The target was a bacterial PadR family transcriptional regulator.

Target sequence: MPRSRLGELEEQVLLTVLRLGGESYAVPVARELGRLTAREVSPATAYMVLRRLEGRGLLVSSVGTPAPERGGRPRRFYRVVDEQALPALRESRNAMLALWDGLEARLGPS

Starting antibody Fv, with heavy (HC) and light (LC) chains each numbered sequentially: VH: EVQLVQSGAEVKKPGSSVKVSCKASGGIFSESKISWVRQAPGQGLEWMGVINLIFRTTNYAQKFQGRVTITADESTSTAYMELSSLRSEDTAVYYCARTGERLTPGTLLYWGQGTLVTVSS VL: NFMLTQPHSVSESPGKTVTISCTRSSGNIGSLYVQWYQQRPGSAPTTVIYENSKRPSGVPDRFSGSIDSSSNSASLTISGLKTEDEADYYCQSLDVSTYSVVFGGGTKLTVL

This is the structural model for those sequences.
């Protein structure tokens, strides 16, 4: 089946994982995405999107060791599957750049 | 509390190899990243590479690609750095460093005490 | 790929304030998290600032970190200088294009 386009939040989460070193888990993803986009992002929201991206083959996951500090519940780590994710991101970036073409000067100084 | 204890000083001949150990305590070793950083006498800090234990992946600085191997033994909570084909310019103090939990990658919050490796004929 | 450039040395008198700069050669400093390490002679580095401005436990609040977008630099500021602050200081960040750690060249702080 044809690959569906990345949703806005899916793209943002995927980029956030890449910025965090190509692998992460829900808490730092929510924090960093929230910081860079100046929005509140909950770990639950980040986790839902991370699972969706895994279901699409753009991430893989691994379950960490149970830890008493976390009530014995293991942490789920996600890693970007470059072969699938980078083409999808390139497609999204190129479409957005085409929409921006010629408009940067109208925004003025950042 | 995270602590990193490294193996003792070594004297090596040119052309040989050295393997430095870094025993971690505290935190969750199997979910950690361990970096190796060296410092030649009178020089600055130089990053060599890192091991990511969740996915068992490594990343090496280009300068050391082909000469450095970073490994870990989860049963002993110990990371290792092996540098081969030693030259006199490899004389340095070698440090291991660990990223803190929930910190951005590349943050080297905890440092080992250092291991002096001297390469001389 | 980028470099972090620090002055080779700085000096200042006890009780005064010193600022050590860390300038990014290309790209925006604001996209980085910058760490600062202190290294006294013969000792391992220790972290004094992480994630631009946060202090680890035990680091006094006279150590502060900041980012200046206009000069594309990070700064470590040490107020109320003490003779024990005499050390080498390194800034550091991650290059997300290669996932490599980048250190500045280091700054020797002399407290007169």
């Amino acid at each position: 089946m044809p690959r569906s386009r990345l949703g806005e939040l899916e793209e943002q989460v995927l980029l956030t994982v890449l910025r965090l070193g190509g692998e992460s888990y829900a808490v730092p993803v929510a924090r960093e995405l929230g910081r860079l986009t100046a929005r509140e992002v909950s770990p639950a929201t980040a986790y839902m999107v991370l699972r969706r991206l895994e279901g699409r083959g753009l991430l893989v996951s691994s379950v960490g060791t149970p830890a008493p500090e976390r009530g014995g519940r293991p942490r789920r780590f996600y890693r970007v599957v470059d072969e699938q994710a980078l083409p999808a991101l390139r497609e999204s970036r190129n479409a957005m750049l085409a929409l921006w073409d010629g408009l940067e000067a109208r925004l003025g100084p950042s | 509390e995270v602590q990193l204890v490294q193996s003792g000083a070594e004297v090596k001949k040119p052309g040989s190899s050295v393997k430095v150990s870094c025993k971690a305590s505290g935190g969750i070793f199997s979910e950690s990243k361990i970096s190796w950083v060296r410092q030649a006498p009178g020089q600055g800090l130089e990053w060599m590479g890192v091991i990511n234990l969740i996915f068992r992946t490594t990343n090496y600085a280009q300068k050391f690609q082909g000469r450095v191997t970073i490994t870990a033994d989860e049963s002993t909570s110990t990371a290792y750095m092996e540098l081969s084909s030693l030259r006199s310019e490899d004389t340095a103090v070698y440090y291991c460093a660990r990223t803190g939990e929930r910190l951005t990658p590349g943050t080297l919050l905890y440092w080992g005490q250092g291991t002096l490796v001297t390469v001389s004929s | 790929n980028f470099m972090l450039t620090q002055p080779h040395s700085v000096s200042e008198s006890p009780g005064k304030t010193v600022t050590i700069s860390c300038t990014r050669s290309s790209g925006n400093i604001g996209s980085l998290y910058v760490q600062w390490y202190q290294q006294r002679p013969g000792s391992a580095p220790t972290t004094v600032i992480y994630e631009n401005s946060k202090r680890p436990s035990g680091v006094p609040d006279r150590f502060s970190g900041s980012i200046d977008s206009s000069s594309n630099s990070a700064s470590l500021t040490i107020s109320g200088l003490k003779t024990e602050d005499e050390a080498d200081y390194y800034c550091q960040s991650l290059d997300v294009s290669t996932y490599s750690v980048v250190f500045g060249g280091g700054t020797k702080l002399t407290v007169l």

All structures and effects on binding were computed, not measured.

In trial 1, with HC p.Ile28Ser applied in CDR-H1, predicted binding was maintained. The isoleucine had rested against target Ala67, whereas the smaller serine only grazed target Thr65, suggesting that this hydrophobic contact contributed little. The starting design remained the parent sequence.

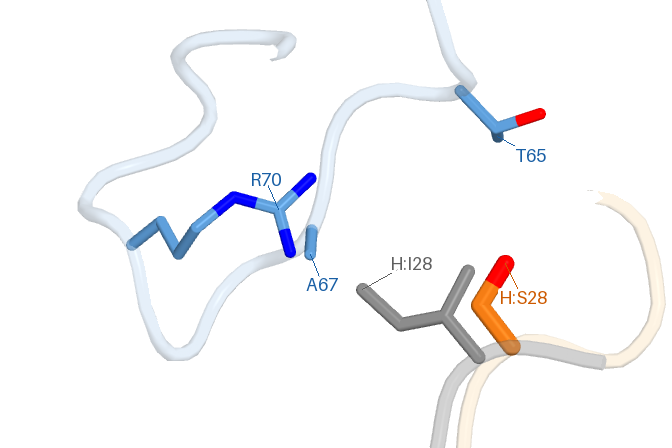
HC p.Ile28Ser, with the old side chain in gray, the new one in orange, and target Thr65, Ala67 and Arg70 in blue. Here and below, any dashes link polar atoms that lie close in one sampled model; the text follows the consensus of the predictions, so the two can differ.

In trial 2, swapping in HC p.Arg102Asp (CDR-H3) and LC p.Leu32Ser (CDR-L1) gave a stronger predicted binder. HC Arg102 had placed a positive charge beside target Arg75; the aspartate instead formed a salt bridge with it and hydrogen-bonded to target Tyr25. LC Ser32 brushed target Arg19 and Arg35, where leucine had made no lasting contact. Nearby, HC Thr57 gained a hydrogen bond to target Glu23, while HC Lys33 and Glu101 lost salt bridges to target Glu23 and Arg70, respectively. Turning repulsion into attraction was a plausible explanation, although neither change was tested alone. Both were carried forward.

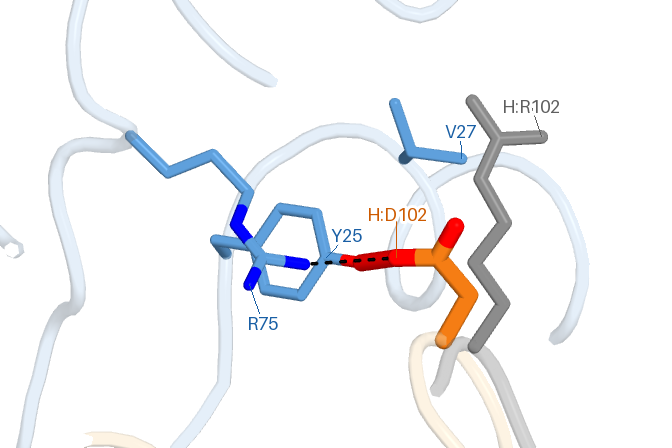
HC p.Arg102Asp with target Tyr25, Val27 and Arg75.

Relative to the parent sequence, HC p.Thr104Ser (CDR-H3) with LC p.Gly30Arg (CDR-L1) made an equivalent predicted binder in trial 3. Lacking threonine's methyl group, HC Ser104 lost contact with target Leu20. LC Arg30 kept the main-chain hydrogen bond to target Arg35 and also bonded to that residue's backbone. These effects may have been small or offsetting, and neither change was kept.

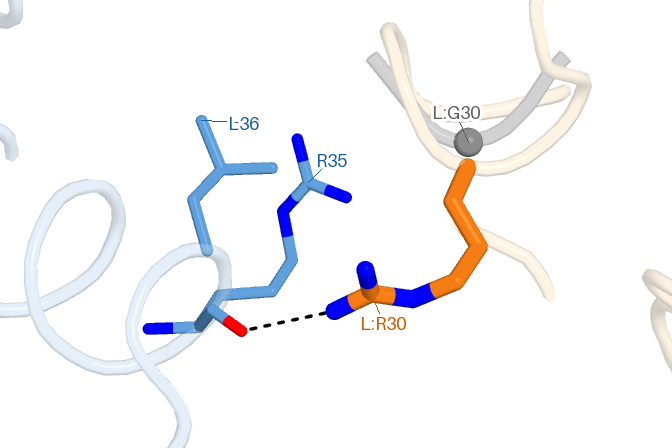
LC p.Gly30Arg with target Arg35 and Leu36.

Trial 4 compared LC p.Ser32Gln with the parent sequence and returned equivalent computed binding. Despite its longer reach, glutamine only skimmed the helical target residues Arg19 and Arg35, as serine had. Serine was retained.

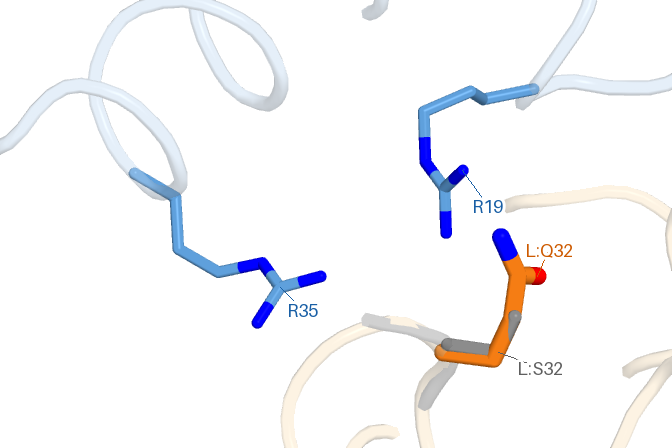
LC p.Ser32Gln with target Arg19 and Arg35.

With LC p.Tyr99Arg applied in CDR-L3 in trial 5, binding was predicted to be maintained. Tyrosine had lain against target Leu18 and Gly21 and hydrogen-bonded to the Leu18 backbone. Arginine stayed against Gly21 and bonded to its backbone instead, so one donor apparently stood in for another. The change was not adopted.

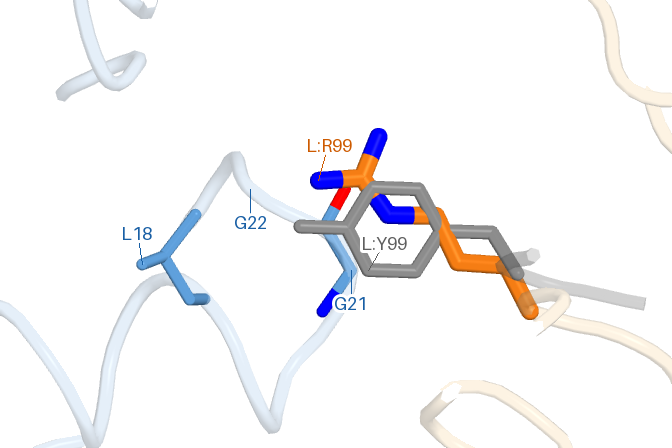
LC p.Tyr99Arg with target Leu18, Gly21 and Gly22.

In trial 6, introducing HC p.Leu53Val (CDR-H2) and LC p.Lys54Arg (CDR-L2) produced a stronger modelled binder. Neither residue at HC position 53 consistently touched the target, and LC Arg54, like lysine, left a positive charge near target Arg31. The direct contacts therefore did not explain the gain. An indirect adjustment was possible, since HC Glu101 regained its salt bridge with target Arg70, and HC Thr57 and Asp102 settled against target Glu23 and Tyr25, respectively. Both changes entered the parent sequence.

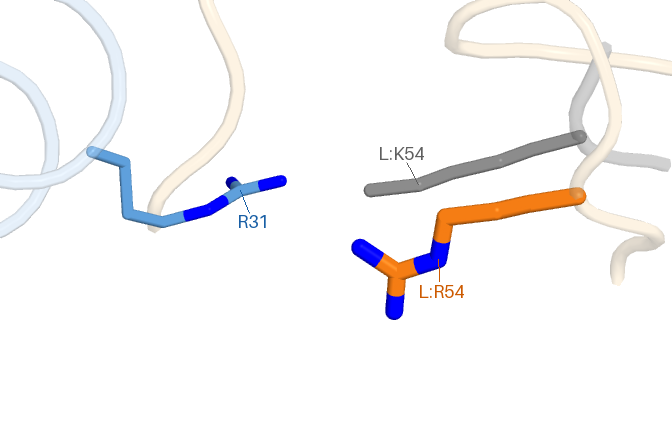
LC p.Lys54Arg with target Arg31.

Relative to the parent sequence, HC p.Pro105Trp (CDR-H3) with LC p.Leu94Trp (CDR-L3) gave comparable predicted binding in trial 7. HC Trp105 exchanged proline's packing against target Leu20 for a hydrogen bond to its backbone. LC Trp94, like leucine, scarcely reached target Arg19. The added bulk brought no evident net benefit, and both changes were dropped.

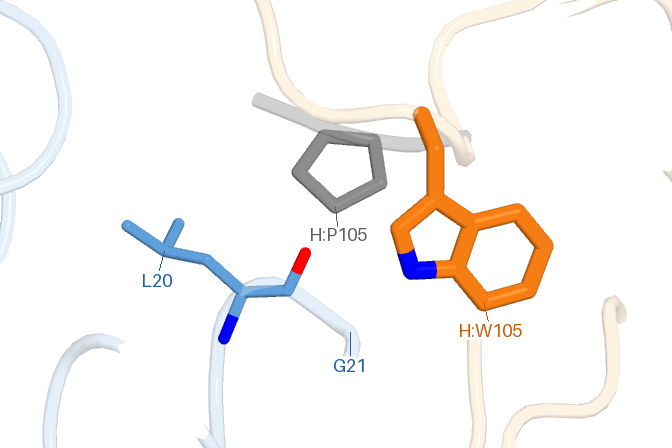
HC p.Pro105Trp with target Leu20 and Gly21.

Trial 8 set LC p.Arg54Leu and LC p.Tyr99Phe against the parent sequence, and computed binding was equivalent. Leucine removed the like charge near target Arg31 but made no stable contact. Phenylalanine, lacking the hydroxyl, lost the bond to the target Leu18 backbone and lay against target Leu20 and Gly21. Relief of repulsion may have balanced that loss, or both may have mattered little. Neither change was kept.

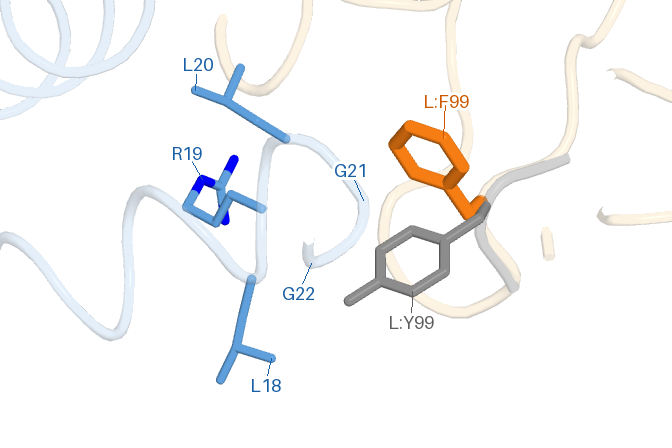
LC p.Tyr99Phe with target residues Leu18 to Gly22.

With HC p.Glu31Asn (CDR-H1) and LC p.Tyr99Asp applied in trial 9, predicted binding was reduced. The neutral asparagine preserved contacts with target Gly64, Thr65 and Phe77 but lost glutamate's salt bridges to target Arg70 and Arg75. HC Glu101 also lost its bridge to Arg70. LC Asp99 still touched target Gly21 but no longer engaged Leu18. The lost charge pairing was a likely cause, although a penalty from aspartate at LC position 99 could not be excluded. Both changes were rejected.

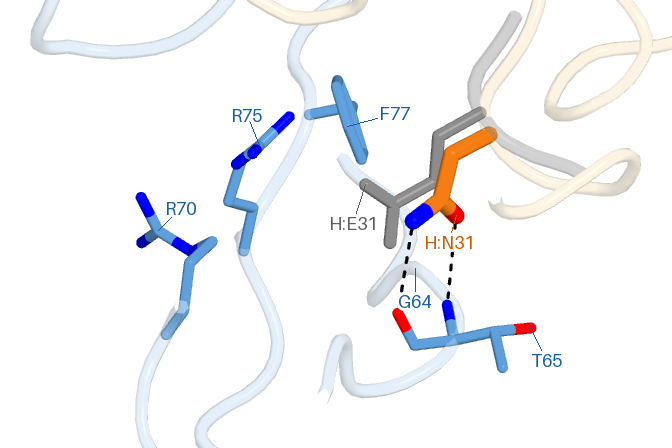
HC p.Glu31Asn with target Gly64, Thr65, Arg70, Arg75 and Phe77.

In trial 10, swapping in LC p.Leu94Tyr yielded a stronger predicted binder. Leucine had made glancing contact with target Arg19, and tyrosine extended this to target Gly21. Meanwhile, LC Ser31 lost a hydrogen bond to target Arg19, and LC Glu51 lost its salt bridge with target Arg31. A ring with a polar tip may have suited this junction of helix and loop, but the contacts did not account for the improvement. The change was carried forward.

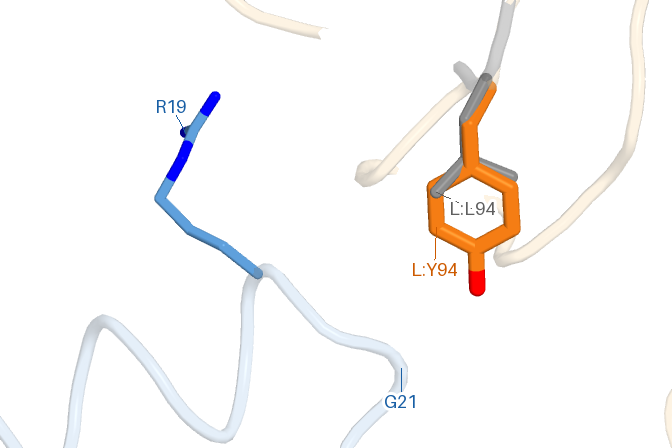
LC p.Leu94Tyr with target Arg19 and Gly21.

Relative to the parent sequence, LC p.Ser31Gln (CDR-L1) with LC p.Tyr99Ser made an equivalent modelled binder in trial 11. Glutamine kept the main-chain hydrogen bonds to target Arg19 and Arg35 and added a side-chain bond to Arg19. The short LC Ser99 lost contact with target Leu18 and only grazed Gly21, possibly cancelling that gain. The parent sequence stood.

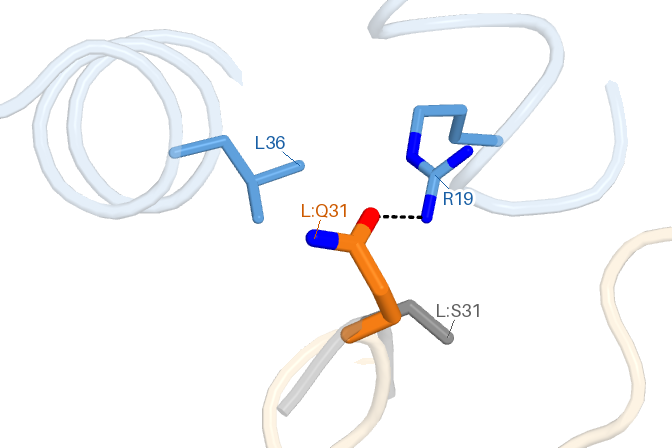
LC p.Ser31Gln with target Arg19 and Leu36.

Trial 12 compared HC p.Ile54His (CDR-H2) plus LC p.Tyr99His with the parent sequence and found similar predicted binding. HC His54 preserved isoleucine's contact with target Phe77 and added a hydrogen bond to target Ser62, both strand residues, but HC Glu31 lost its hold on target Gly64 and Thr65. LC His99 bonded to the target Leu18 backbone as tyrosine had. Contacts seemed merely redistributed, and neither change was adopted.

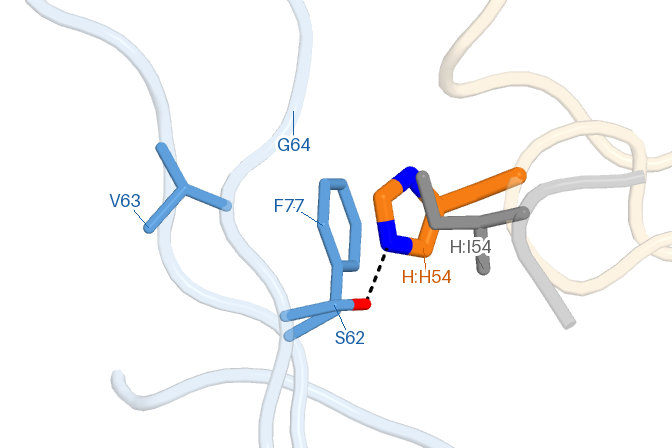
HC p.Ile54His with target Ser62, Val63, Gly64 and Phe77.

With HC p.Thr57His (CDR-H2) and LC p.Tyr94Asn applied in trial 13, modelled binding was reduced. Histidine reproduced threonine's packing and hydrogen bond with target Glu23, whereas asparagine gave up tyrosine's light contact with target Arg19 and Gly21. Loss of the tyrosine was a plausible cause given trial 10, although the histidine could have contributed. Both changes were discarded.

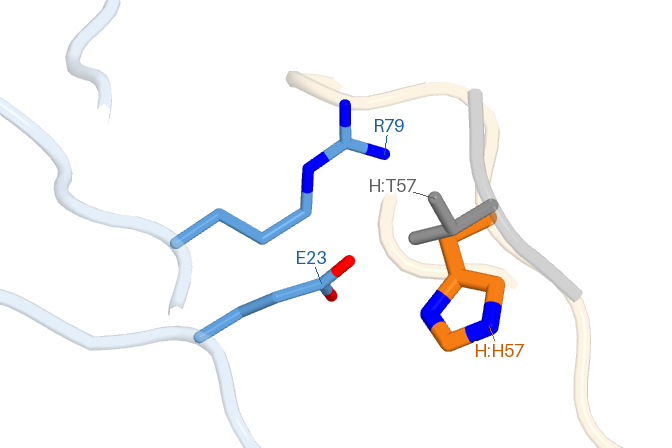
HC p.Thr57His with target Glu23 and Arg79.

In trial 14, introducing HC p.Ser30Gly (CDR-H1) and LC p.Tyr94His left a weaker predicted binder. Glycine removed serine's hydrogen bond to target Thr65, and histidine brushed target Arg19 but no longer Gly21. Either loss could have been responsible. As in trial 13, the LC Ser31 and Glu51 interactions lost in trial 10 returned without compensating. Neither change was kept.

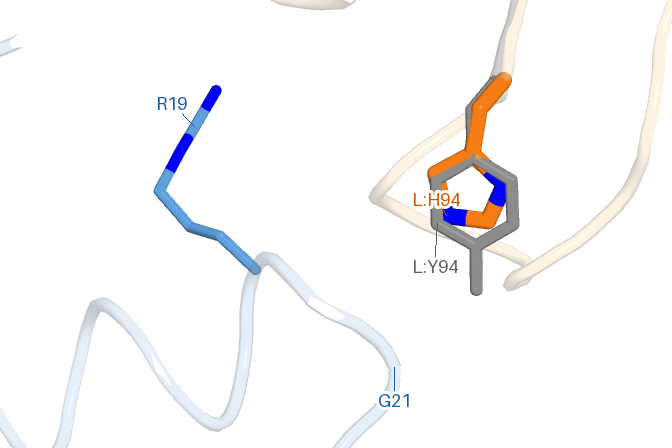
LC p.Tyr94His with target Arg19 and Gly21.

The best design was that of trial 10, carrying HC p.Leu53Val and p.Arg102Asp with LC p.Leu32Ser, p.Lys54Arg and p.Leu94Tyr. Its interface was modelled with confidence, and its predicted binding was far better than that of the starting design.

Final sequence: VH: EVQLVQSGAEVKKPGSSVKVSCKASGGIFSESKISWVRQAPGQGLEWMGVINVIFRTTNYAQKFQGRVTITADESTSTAYMELSSLRSEDTAVYYCARTGEDLTPGTLLYWGQGTLVTVSS VL: NFMLTQPHSVSESPGKTVTISCTRSSGNIGSSYVQWYQQRPGSAPTTVIYENSRRPSGVPDRFSGSIDSSSNSASLTISGLKTEDEADYYCQSYDVSTYSVVFGGGTKLTVL

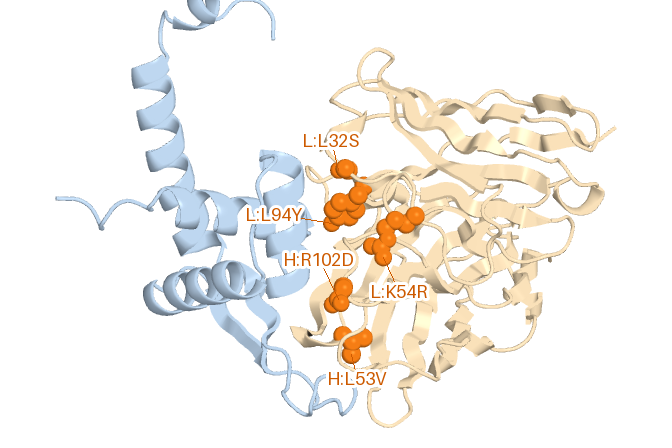
The final complex, with the target in pale blue, the binder in pale orange and side chains differing from the start as orange spheres.

Overall, the predictions favored acidic side chains at HC positions 31, 101 and 102, facing the basic patch of target Arg70 and Arg75. Alongside these, hydrophobic HC Ile54 and Phe55 covered target Phe77, polar HC Asn52 and Thr57 bonded to target Glu23, and the HC Ser30 hydroxyl engaged target Thr65. HC Thr104 and Pro105 rested against target Leu20, while CDR-L1 met target Arg19 and Arg35 largely through its backbone. Tyrosine was preferred at LC position 94 despite its sparse contacts, whereas HC position 28 and LC positions 32 and 99 tolerated substitution. On the evidence of paired changes, the predictions argued against a positive charge at HC position 102, loss of the HC Glu31 charge or Ser30 hydroxyl, and smaller polar replacements for LC Tyr94.